Antibody variants against the cold shock protein CspA

The target was CspA from Rhodobacterales, a member of a family of small proteins that bind single-stranded nucleic acids.

Target sequence: MPSGTVKWFNTTKGYGFIEPDEGGKDVFVHISQVERSGLTGLSDNMKVGYELTEGRDGRQMAGDIRPL

Starting antibody Fv: VH: EVQLLESGGGLVQPGGSLRLSCAASGFTVISYAMSWVRQAPGKGLEWVSAISVGGGRTYYADSVKGRFTISRDNSKNTLYLQMNSLRAEDTAVYYCAKTEVFIDYWGQGTLVTVSS VL: DIQMTQSPSSLSASVGDRVTITCRASQSIHELLNWYQQKPGKAPKLLIYAADDLESGVPSRFSGSGSGTDFTLTISSLQPEDFATYYCQQDYSEFAVTFGQGTKVEIK

A model of the two together, with the target as the first chain:
């Protein structure tokens, strides 16, 4: 199960990034996936579980985001 | 240096088919979401289709769904758009585009003209 | 669907003028808005992403502002090479990328 730490998320801009626990590239987080996860935003340094998913434009992003 | 070069445009009759190609260099197409955006003569930009990072999923505008197919060939680092059942309203310059977080690079386009 | 409306549709200005182009979204898109420049016969080029972040290599006379529904692209001192059409593009909708209809900038 993928997990990581919110590197930053800015609700005004509508996006941010998660630093994966297993390393590799930061994972893009779009506010639409945060909202679908039942959240209004993410806090910097927050621990989260997530799944890799796609926007309808084909971009890879974090989805199904859960606070840990 | 990132480069995208579209080809395969031309004149075709309504109901016909064309296959567009987009040869990429300076990056690998599998690593990014890739898309086609078109522009009818004298008109604005209209998103047409996208293929996901890794190529697992494809997406289409309602206006082309069922008629157009986006694909890629990793060995040639090339994106394709198969266009079937072409209509006059499909006449446009077709651009290939690369997306990392946002669309950050566009090719120069290839003209498709659908006319009797 | 999210509709993007640009204003004006076209304008003429002199070299050195300050030029302002606006873009309005039909619902809040936060700052998920990009600006593209398209010169005649050329492909679009990304200028501004996420409302106010300048793309690498873009001259500092270009700037963006706004959030929610109202967005502005500003050229602080218009240059001859800025003759182009400018498009805004929303990046919030999960179903389709949507562009504004464009603003044509002509140099007097």
């Amino acid at each position: 199960m993928p997990s990581g730490t919110v590197k930053w998320f800015n609700t005004t801009k509508g996006y941010g990034f998660i630093e994966p626990d297993e390393g590799g590239k930061d994972v893009f987080v779009h506010i639409s996936q945060v909202e679908r996860s039942g959240l209004t935003g993410l806090s910097d340094n927050m621990k989260v579980g997530y799944e890799l998913t796609e926007g309808r434009d084909g971009r890879q992003m974090a989805g199904d985001i859960r606070p840990l | 240096e990132v480069q995208l070069l579209e080809s395969g445009g031309g004149l075709v009759q309504p109901g016909g088919s064309l296959r567009l190609s987009c040869a990429a260099s300076g990056f690998t197409v599998i690593s990014y979401a890739m898309s086609w955006v078109r522009q009818a003569p004298g008109k604005g930009l209209e998103w047409v289709s996208a293929i996901s990072v890794g190529g697992g999923r494809t997406y289409y505008a309602d206006s082309v769904k069922g008629r157009f197919t986006i694909s890629r060939d990793n060995s040639k680092n090339t994106l394709y758009l198969q266009m079937n059942s072409l209509r006059a309203e499909d006449t446009a310059v077709y651009y290939c585009a690369k997306t990392e977080v946002f669309i950050d690079y566009w090719g120069q386009g290839t003209l498709v003209t659908v006319s009797s | 669907d999210i509709q993007m409306t640009q204003s004006p549709s076209s304008l003429s200005a002199s070299v050195g003028d300050r030029v302002t182009i606006t873009c309005r979204a039909s619902q809040s898109i936060h700052e998920l808005l990009n600006w593209y420049q398209q010169k005649p016969g050329k492909a679009p080029k990304l200028l501004i992403y996420a409302a106010d972040d300048l793309e690498s290599g873009v001259p500092s006379r270009f700037s963006g502002s706004g959030s929610g529904t109202d967005f502005t692209l500003t050229i602080s001192s218009l240059q001859p090479e800025d003759f182009a059409t400018y498009y805004c593009q929303q990046d919030y909708s999960e179903f389709a990328v949507t562009f504004g209809q464009g603003t044509k900038v002509e140099i007097k």

The site combined an aromatic patch (Tyr15, Phe17, Phe28, His30), a loop carrying Lys13, a helical stretch around Ser32, and a charged hairpin from Glu54 to Met61. Numbering is sequential along each chain. Antibody residues are marked heavy or light; all others are the target's. Every structure and binding outcome here was computed, with no affinity measurement behind it.

1. Heavy F102W in CDR-H3, together with light E94I in CDR-L3, raised predicted affinity over the starting design. Heavy Trp102 lay against Tyr15, as the phenylalanine had. Light Glu94 had hydrogen-bonded to Ser32 and formed a salt bridge with Arg36; isoleucine traded these for packing against His30, Gly55 and Met61, keeping the backbone hydrogen bond to Arg56. Extra nonpolar burial may have helped, though neither swap could be credited alone. This mutant became the incumbent, the best design so far.

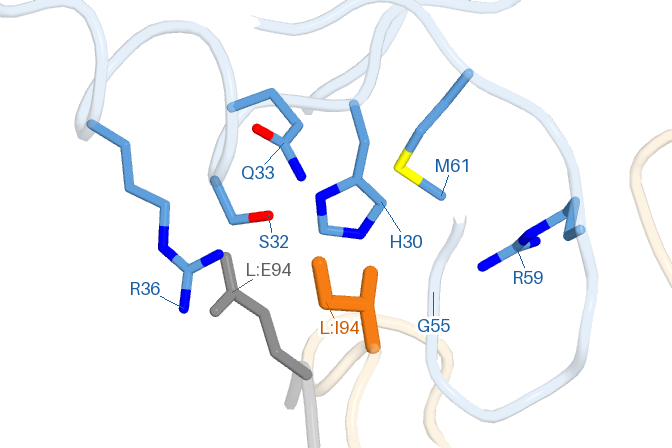
Light E94I near His30, Ser32, Arg36 and Met61, with the old side chain gray, the new one orange and target residues blue. Here and below, any dashes link polar atoms that lie close in one sampled model; some don't hold up in repeat predictions, and the text doesn't count them.

2. With light L32Q in CDR-L1, the modelled interaction got much weaker. Leucine had rested against Gly14, Tyr15 and His30, whereas the mutant could not be placed reliably on the target. A polar amide probably suited this snug, partly aromatic surface poorly. The incumbent stayed.

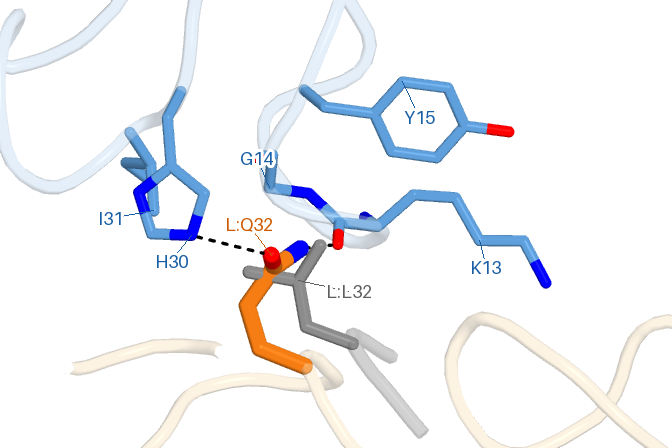
Light L32Q beside Gly14, Tyr15 and His30.

3. Heavy S52L in CDR-H2 and light D53Q in CDR-L2 were together predicted to be strongly deleterious. The serine had hydrogen-bonded to Glu54 and touched Gly58, while the aspartate had paired with Lys13. No trustworthy binding mode emerged, so crowding at the hairpin and loss of the charge pair both remained possible causes. Neither swap was kept.

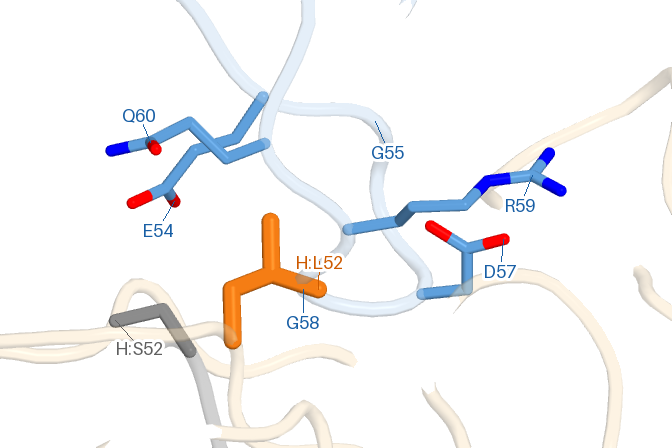
Heavy S52L, laid onto the earlier design's pose, near Glu54 and Gly58.

4. Predicted affinity fell sharply with light A50I in CDR-L2 plus light I94Y in CDR-L3. Light Ala50 had touched Tyr15 and made a backbone hydrogen bond to Lys13, and light Ile94 had nestled among His30, Gly55 and Met61. Both swaps added bulk, and either might have obstructed the fit, but the mutant's placement was too uncertain to tell. Both were dropped.

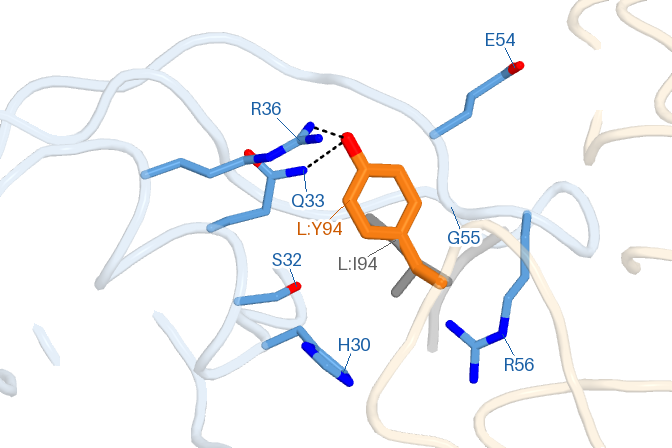
Light I94Y among His30, Gln33, Gly55 and Arg56.

5. Light D91N in CDR-L3 weakened the modelled interaction. Aspartate had formed a salt bridge with Arg59 while sitting close to the like-charged Asp57. Asparagine removed that repulsion, kept the backbone hydrogen bond to His30 and hydrogen-bonded to Arg59. The charge pair was apparently worth more than these compensations, and aspartate was retained.

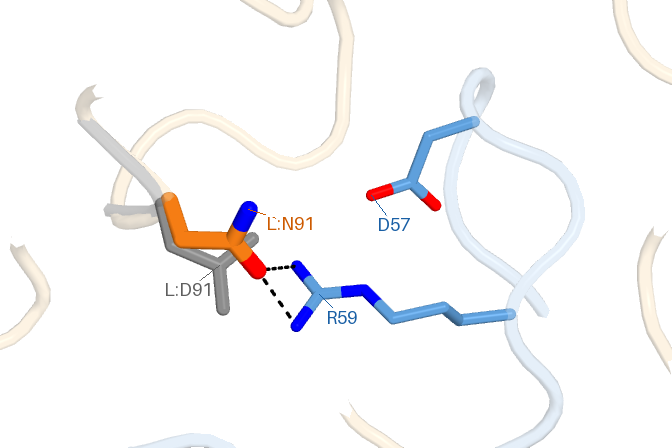
Light D91N with Asp57 and Arg59.

6. Light L32V was predicted to be deleterious. The shorter valine only grazed Gly14 and His30 and no longer reached Tyr15. Light Ala50 gained contact with Lys13 and light Ile94 with Gln33, but light Ala50 left Tyr15, heavy Val101 left Phe17, and light His30 lost its hydrogen bond to the Thr11 backbone. Nonpolar character alone seemed insufficient, and leucine stayed.

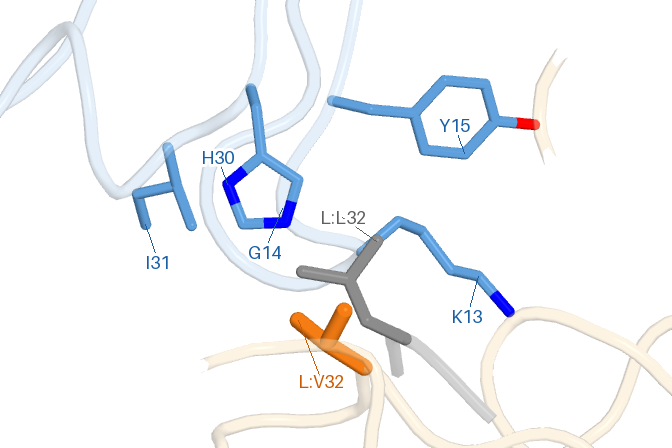
Light L32V facing Gly14, Tyr15 and His30.

7. Predicted affinity also fell with light L32I. Isoleucine preserved the packing against Gly14 and His30 but missed Tyr15. The bond from light His30 to Thr11 again disappeared, although light Phe95 gained a backbone hydrogen bond to Arg56. Since these isomers differ in where they branch, leucine's shape probably mattered as well as its hydrophobicity. The incumbent held.

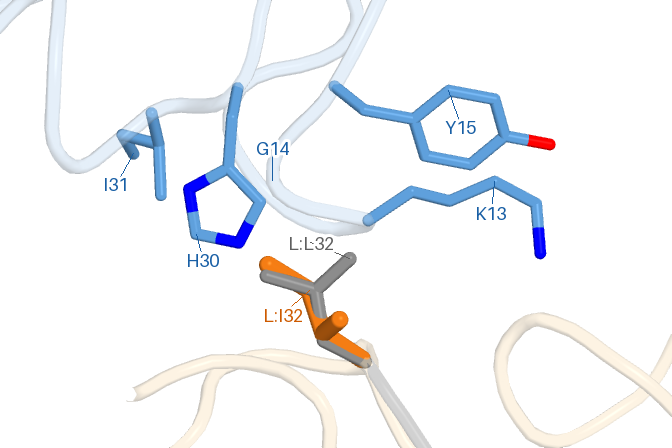
Light L32I next to Gly14, Tyr15 and His30.

8. The modelled interaction got stronger with heavy A33G in CDR-H1. Alanine had pressed against Gly58, whereas glycine merely brushed Gly58 and Arg59; heavy Ser52 and heavy Tyr59 also lost their packing against Gly58. These losses did not explain the gain, though removing the methyl group may have eased a tight approach to the hairpin. This mutant became the incumbent.

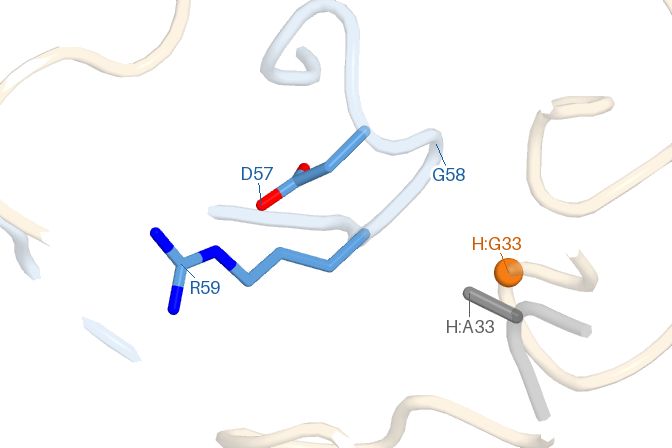
Heavy A33G opposite Asp57, Gly58 and Arg59.

9. Light E31M in CDR-L1 was predicted to be beneficial. Methionine preserved glutamate's backbone hydrogen bonds and packing with Thr12 and Lys13 but gave up its salt bridge to the lysine. With light Asp52 and light Asp53 already paired to Lys13, another acid may have added little, while a flexible nonpolar chain could lie along the lysine's hydrocarbon stem. The swap was carried forward.

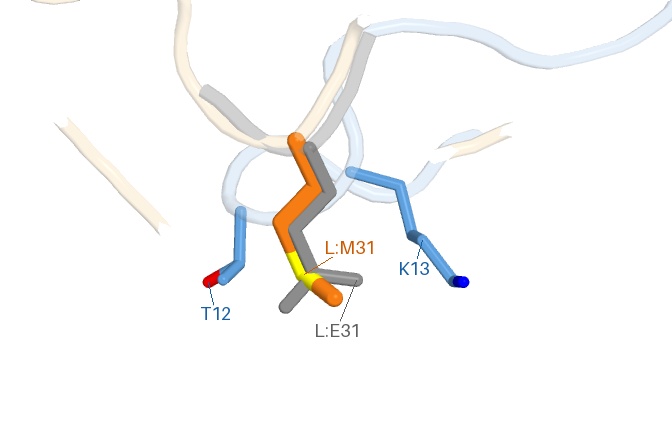
Light E31M alongside Thr12 and Lys13.

10. Combining light M31D with the framework swap light Y49R made the modelled interaction far weaker. Aspartate still lay against Thr12 and Lys13, but lost the backbone hydrogen bond to Lys13 and formed no salt bridge. Tyrosine had skimmed Tyr15, while arginine found no lasting partner. Light Phe95 gained packing against Arg56. The blame could not be divided between the swaps, and both were discarded.

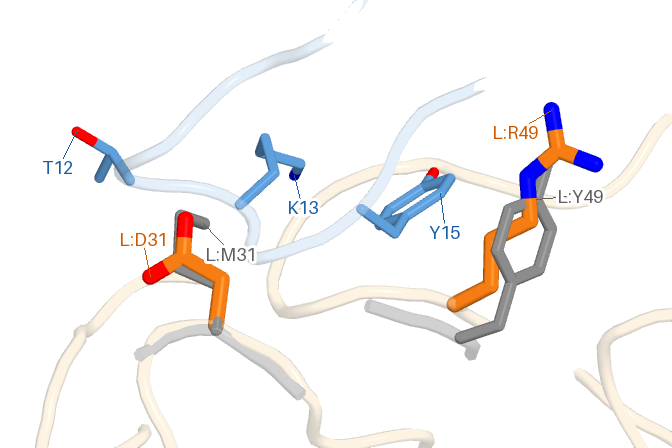
Light M31D and light Y49R with Thr12, Lys13 and Tyr15.

11. Heavy R57E in CDR-H2, paired with light L32I, lowered predicted affinity greatly. The arginine had formed a salt bridge with Glu54; glutamate scarcely reached that residue and carried the same charge. Isoleucine again missed Tyr15. Among other shifts, heavy Tyr59 lost its packing against Glu54 and light Tyr92 its hydrogen bond to Glu35. Light L32I alone had cost less in an earlier incumbent, suggesting that the charge reversal added to the damage. Neither swap survived.

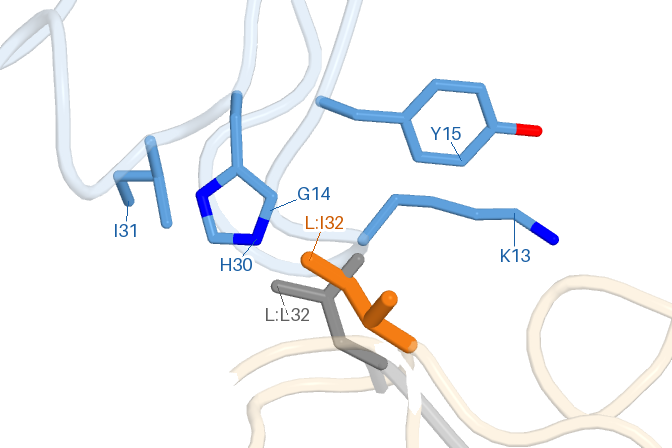
Light L32I against Gly14, Tyr15 and His30.

12. Light D91W was predicted to be severely deleterious. Tryptophan reached Tyr15, Phe28 and Arg59 and made backbone hydrogen bonds to His30 and Arg59, but it sacrificed the salt bridge. Elsewhere, the hydrogen bonds from heavy Val53 to Gly58 and from light Tyr92 to Glu35 vanished. The ring probably disturbed the wider fit, on top of the charge loss it shared with asparagine. Aspartate remained.

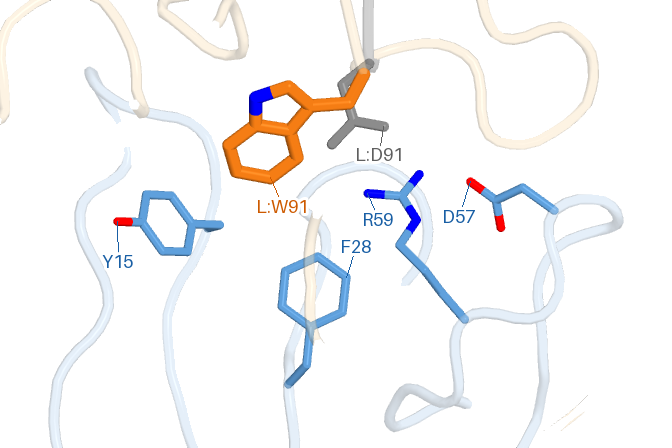
Light D91W amid Tyr15, Phe28, Asp57 and Arg59.

13. Predicted affinity dropped steeply with light A50L. Leucine still touched Tyr15, but alanine's backbone hydrogen bond to Lys13 was gone. Heavy Trp102 also lost contact with Tyr15, and light Ile94 with Gln33. The larger side chain likely held the target away, which would also fit the earlier mutant containing light A50I. The incumbent was unchanged.

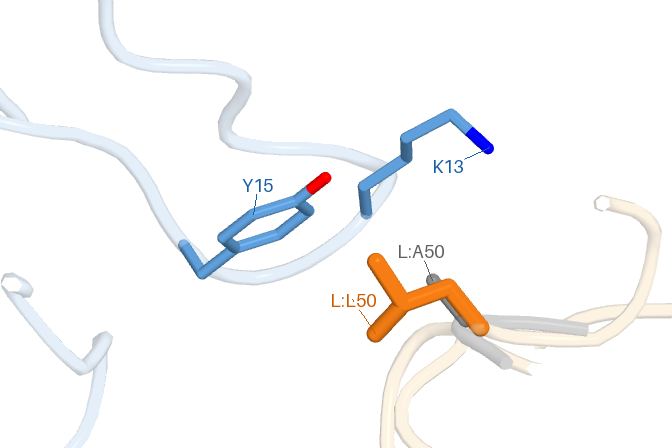
Light A50L near Lys13 and Tyr15.

14. Heavy G33R left the modelled interaction much weaker. Where glycine had made only glancing contact, arginine hydrogen-bonded to the Asp57 backbone and lay against Gly58 and Arg59, bringing two positive charges together. Neighbouring contacts rearranged, with heavy Trp47 leaving Arg56 and heavy Ala50 leaving Asp57. Crowding would fit the preference for glycine over alanine, and repulsion may have compounded it. Glycine was kept.

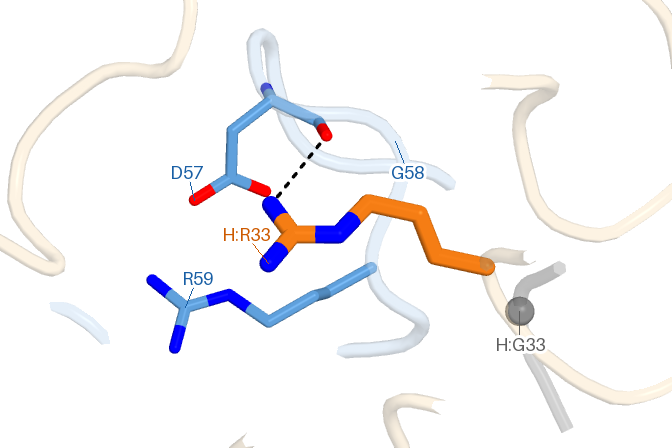
Heavy G33R beside Asp57, Gly58 and Arg59.

15. Heavy S52A was predicted to be neutral. By this stage the serine made only faint contact with Glu54 and Gly58, and alanine settled against Glu54. The hydroxyl therefore seemed dispensable in this background. With no clear gain, the incumbent stood.

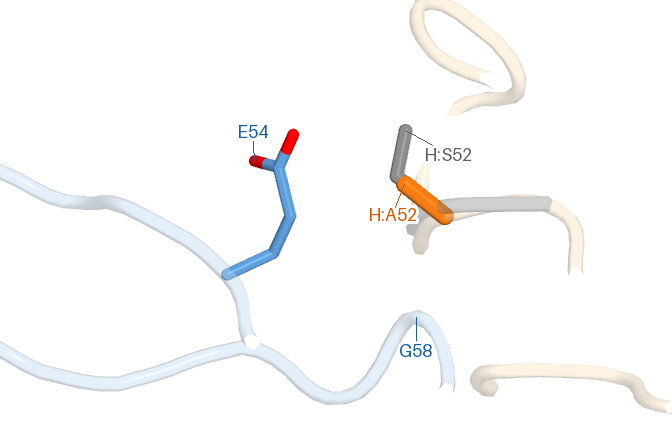
Heavy S52A with Glu54 and Gly58.

The best design overall was mutant 9, carrying heavy A33G and F102W with light E31M and E94I. Its predicted affinity was far higher than the starting design's, and its interface was modelled with confidence.

Final sequence: VH: EVQLLESGGGLVQPGGSLRLSCAASGFTVISYGMSWVRQAPGKGLEWVSAISVGGGRTYYADSVKGRFTISRDNSKNTLYLQMNSLRAEDTAVYYCAKTEVWIDYWGQGTLVTVSS VL: DIQMTQSPSSLSASVGDRVTITCRASQSIHMLLNWYQQKPGKAPKLLIYAADDLESGVPSRFSGSGSGTDFTLTISSLQPEDFATYYCQQDYSIFAVTFGQGTKVEIK

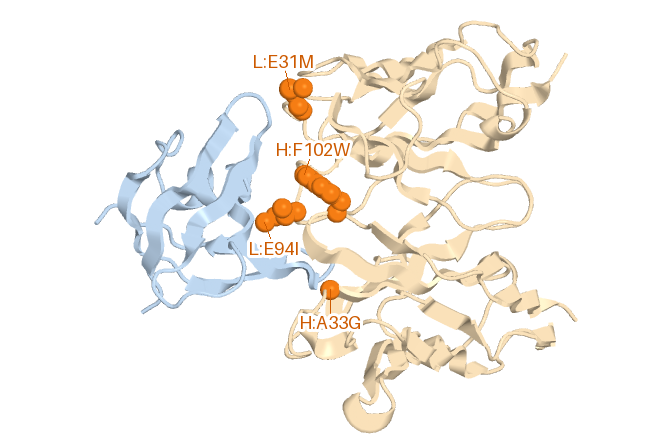
The final complex, with the target pale blue, the antibody pale orange and side chains that differ from the start as orange spheres.

On this target, the predictions favored close nonpolar packing around the aromatic patch: leucine at light 32, small alanine at light 50, and tryptophan at heavy 102 with isoleucine at light 94, the last two supported only as a pair. Heavy Val101 covered Phe17 and Phe28 but was never varied. Along Thr12 and Lys13, methionine was preferred to glutamate at light 31, with the backbone hydrogen bonds intact.

At the hairpin, the predictions favored aspartate at light 91 for Arg59, probably arginine at heavy 57 for Glu54, and glycine at heavy 33, while either serine or alanine served at heavy 52. They argued against added bulk at heavy 33 or light 50, neutral replacements at light 91, and polar or beta-branched side chains at light 32.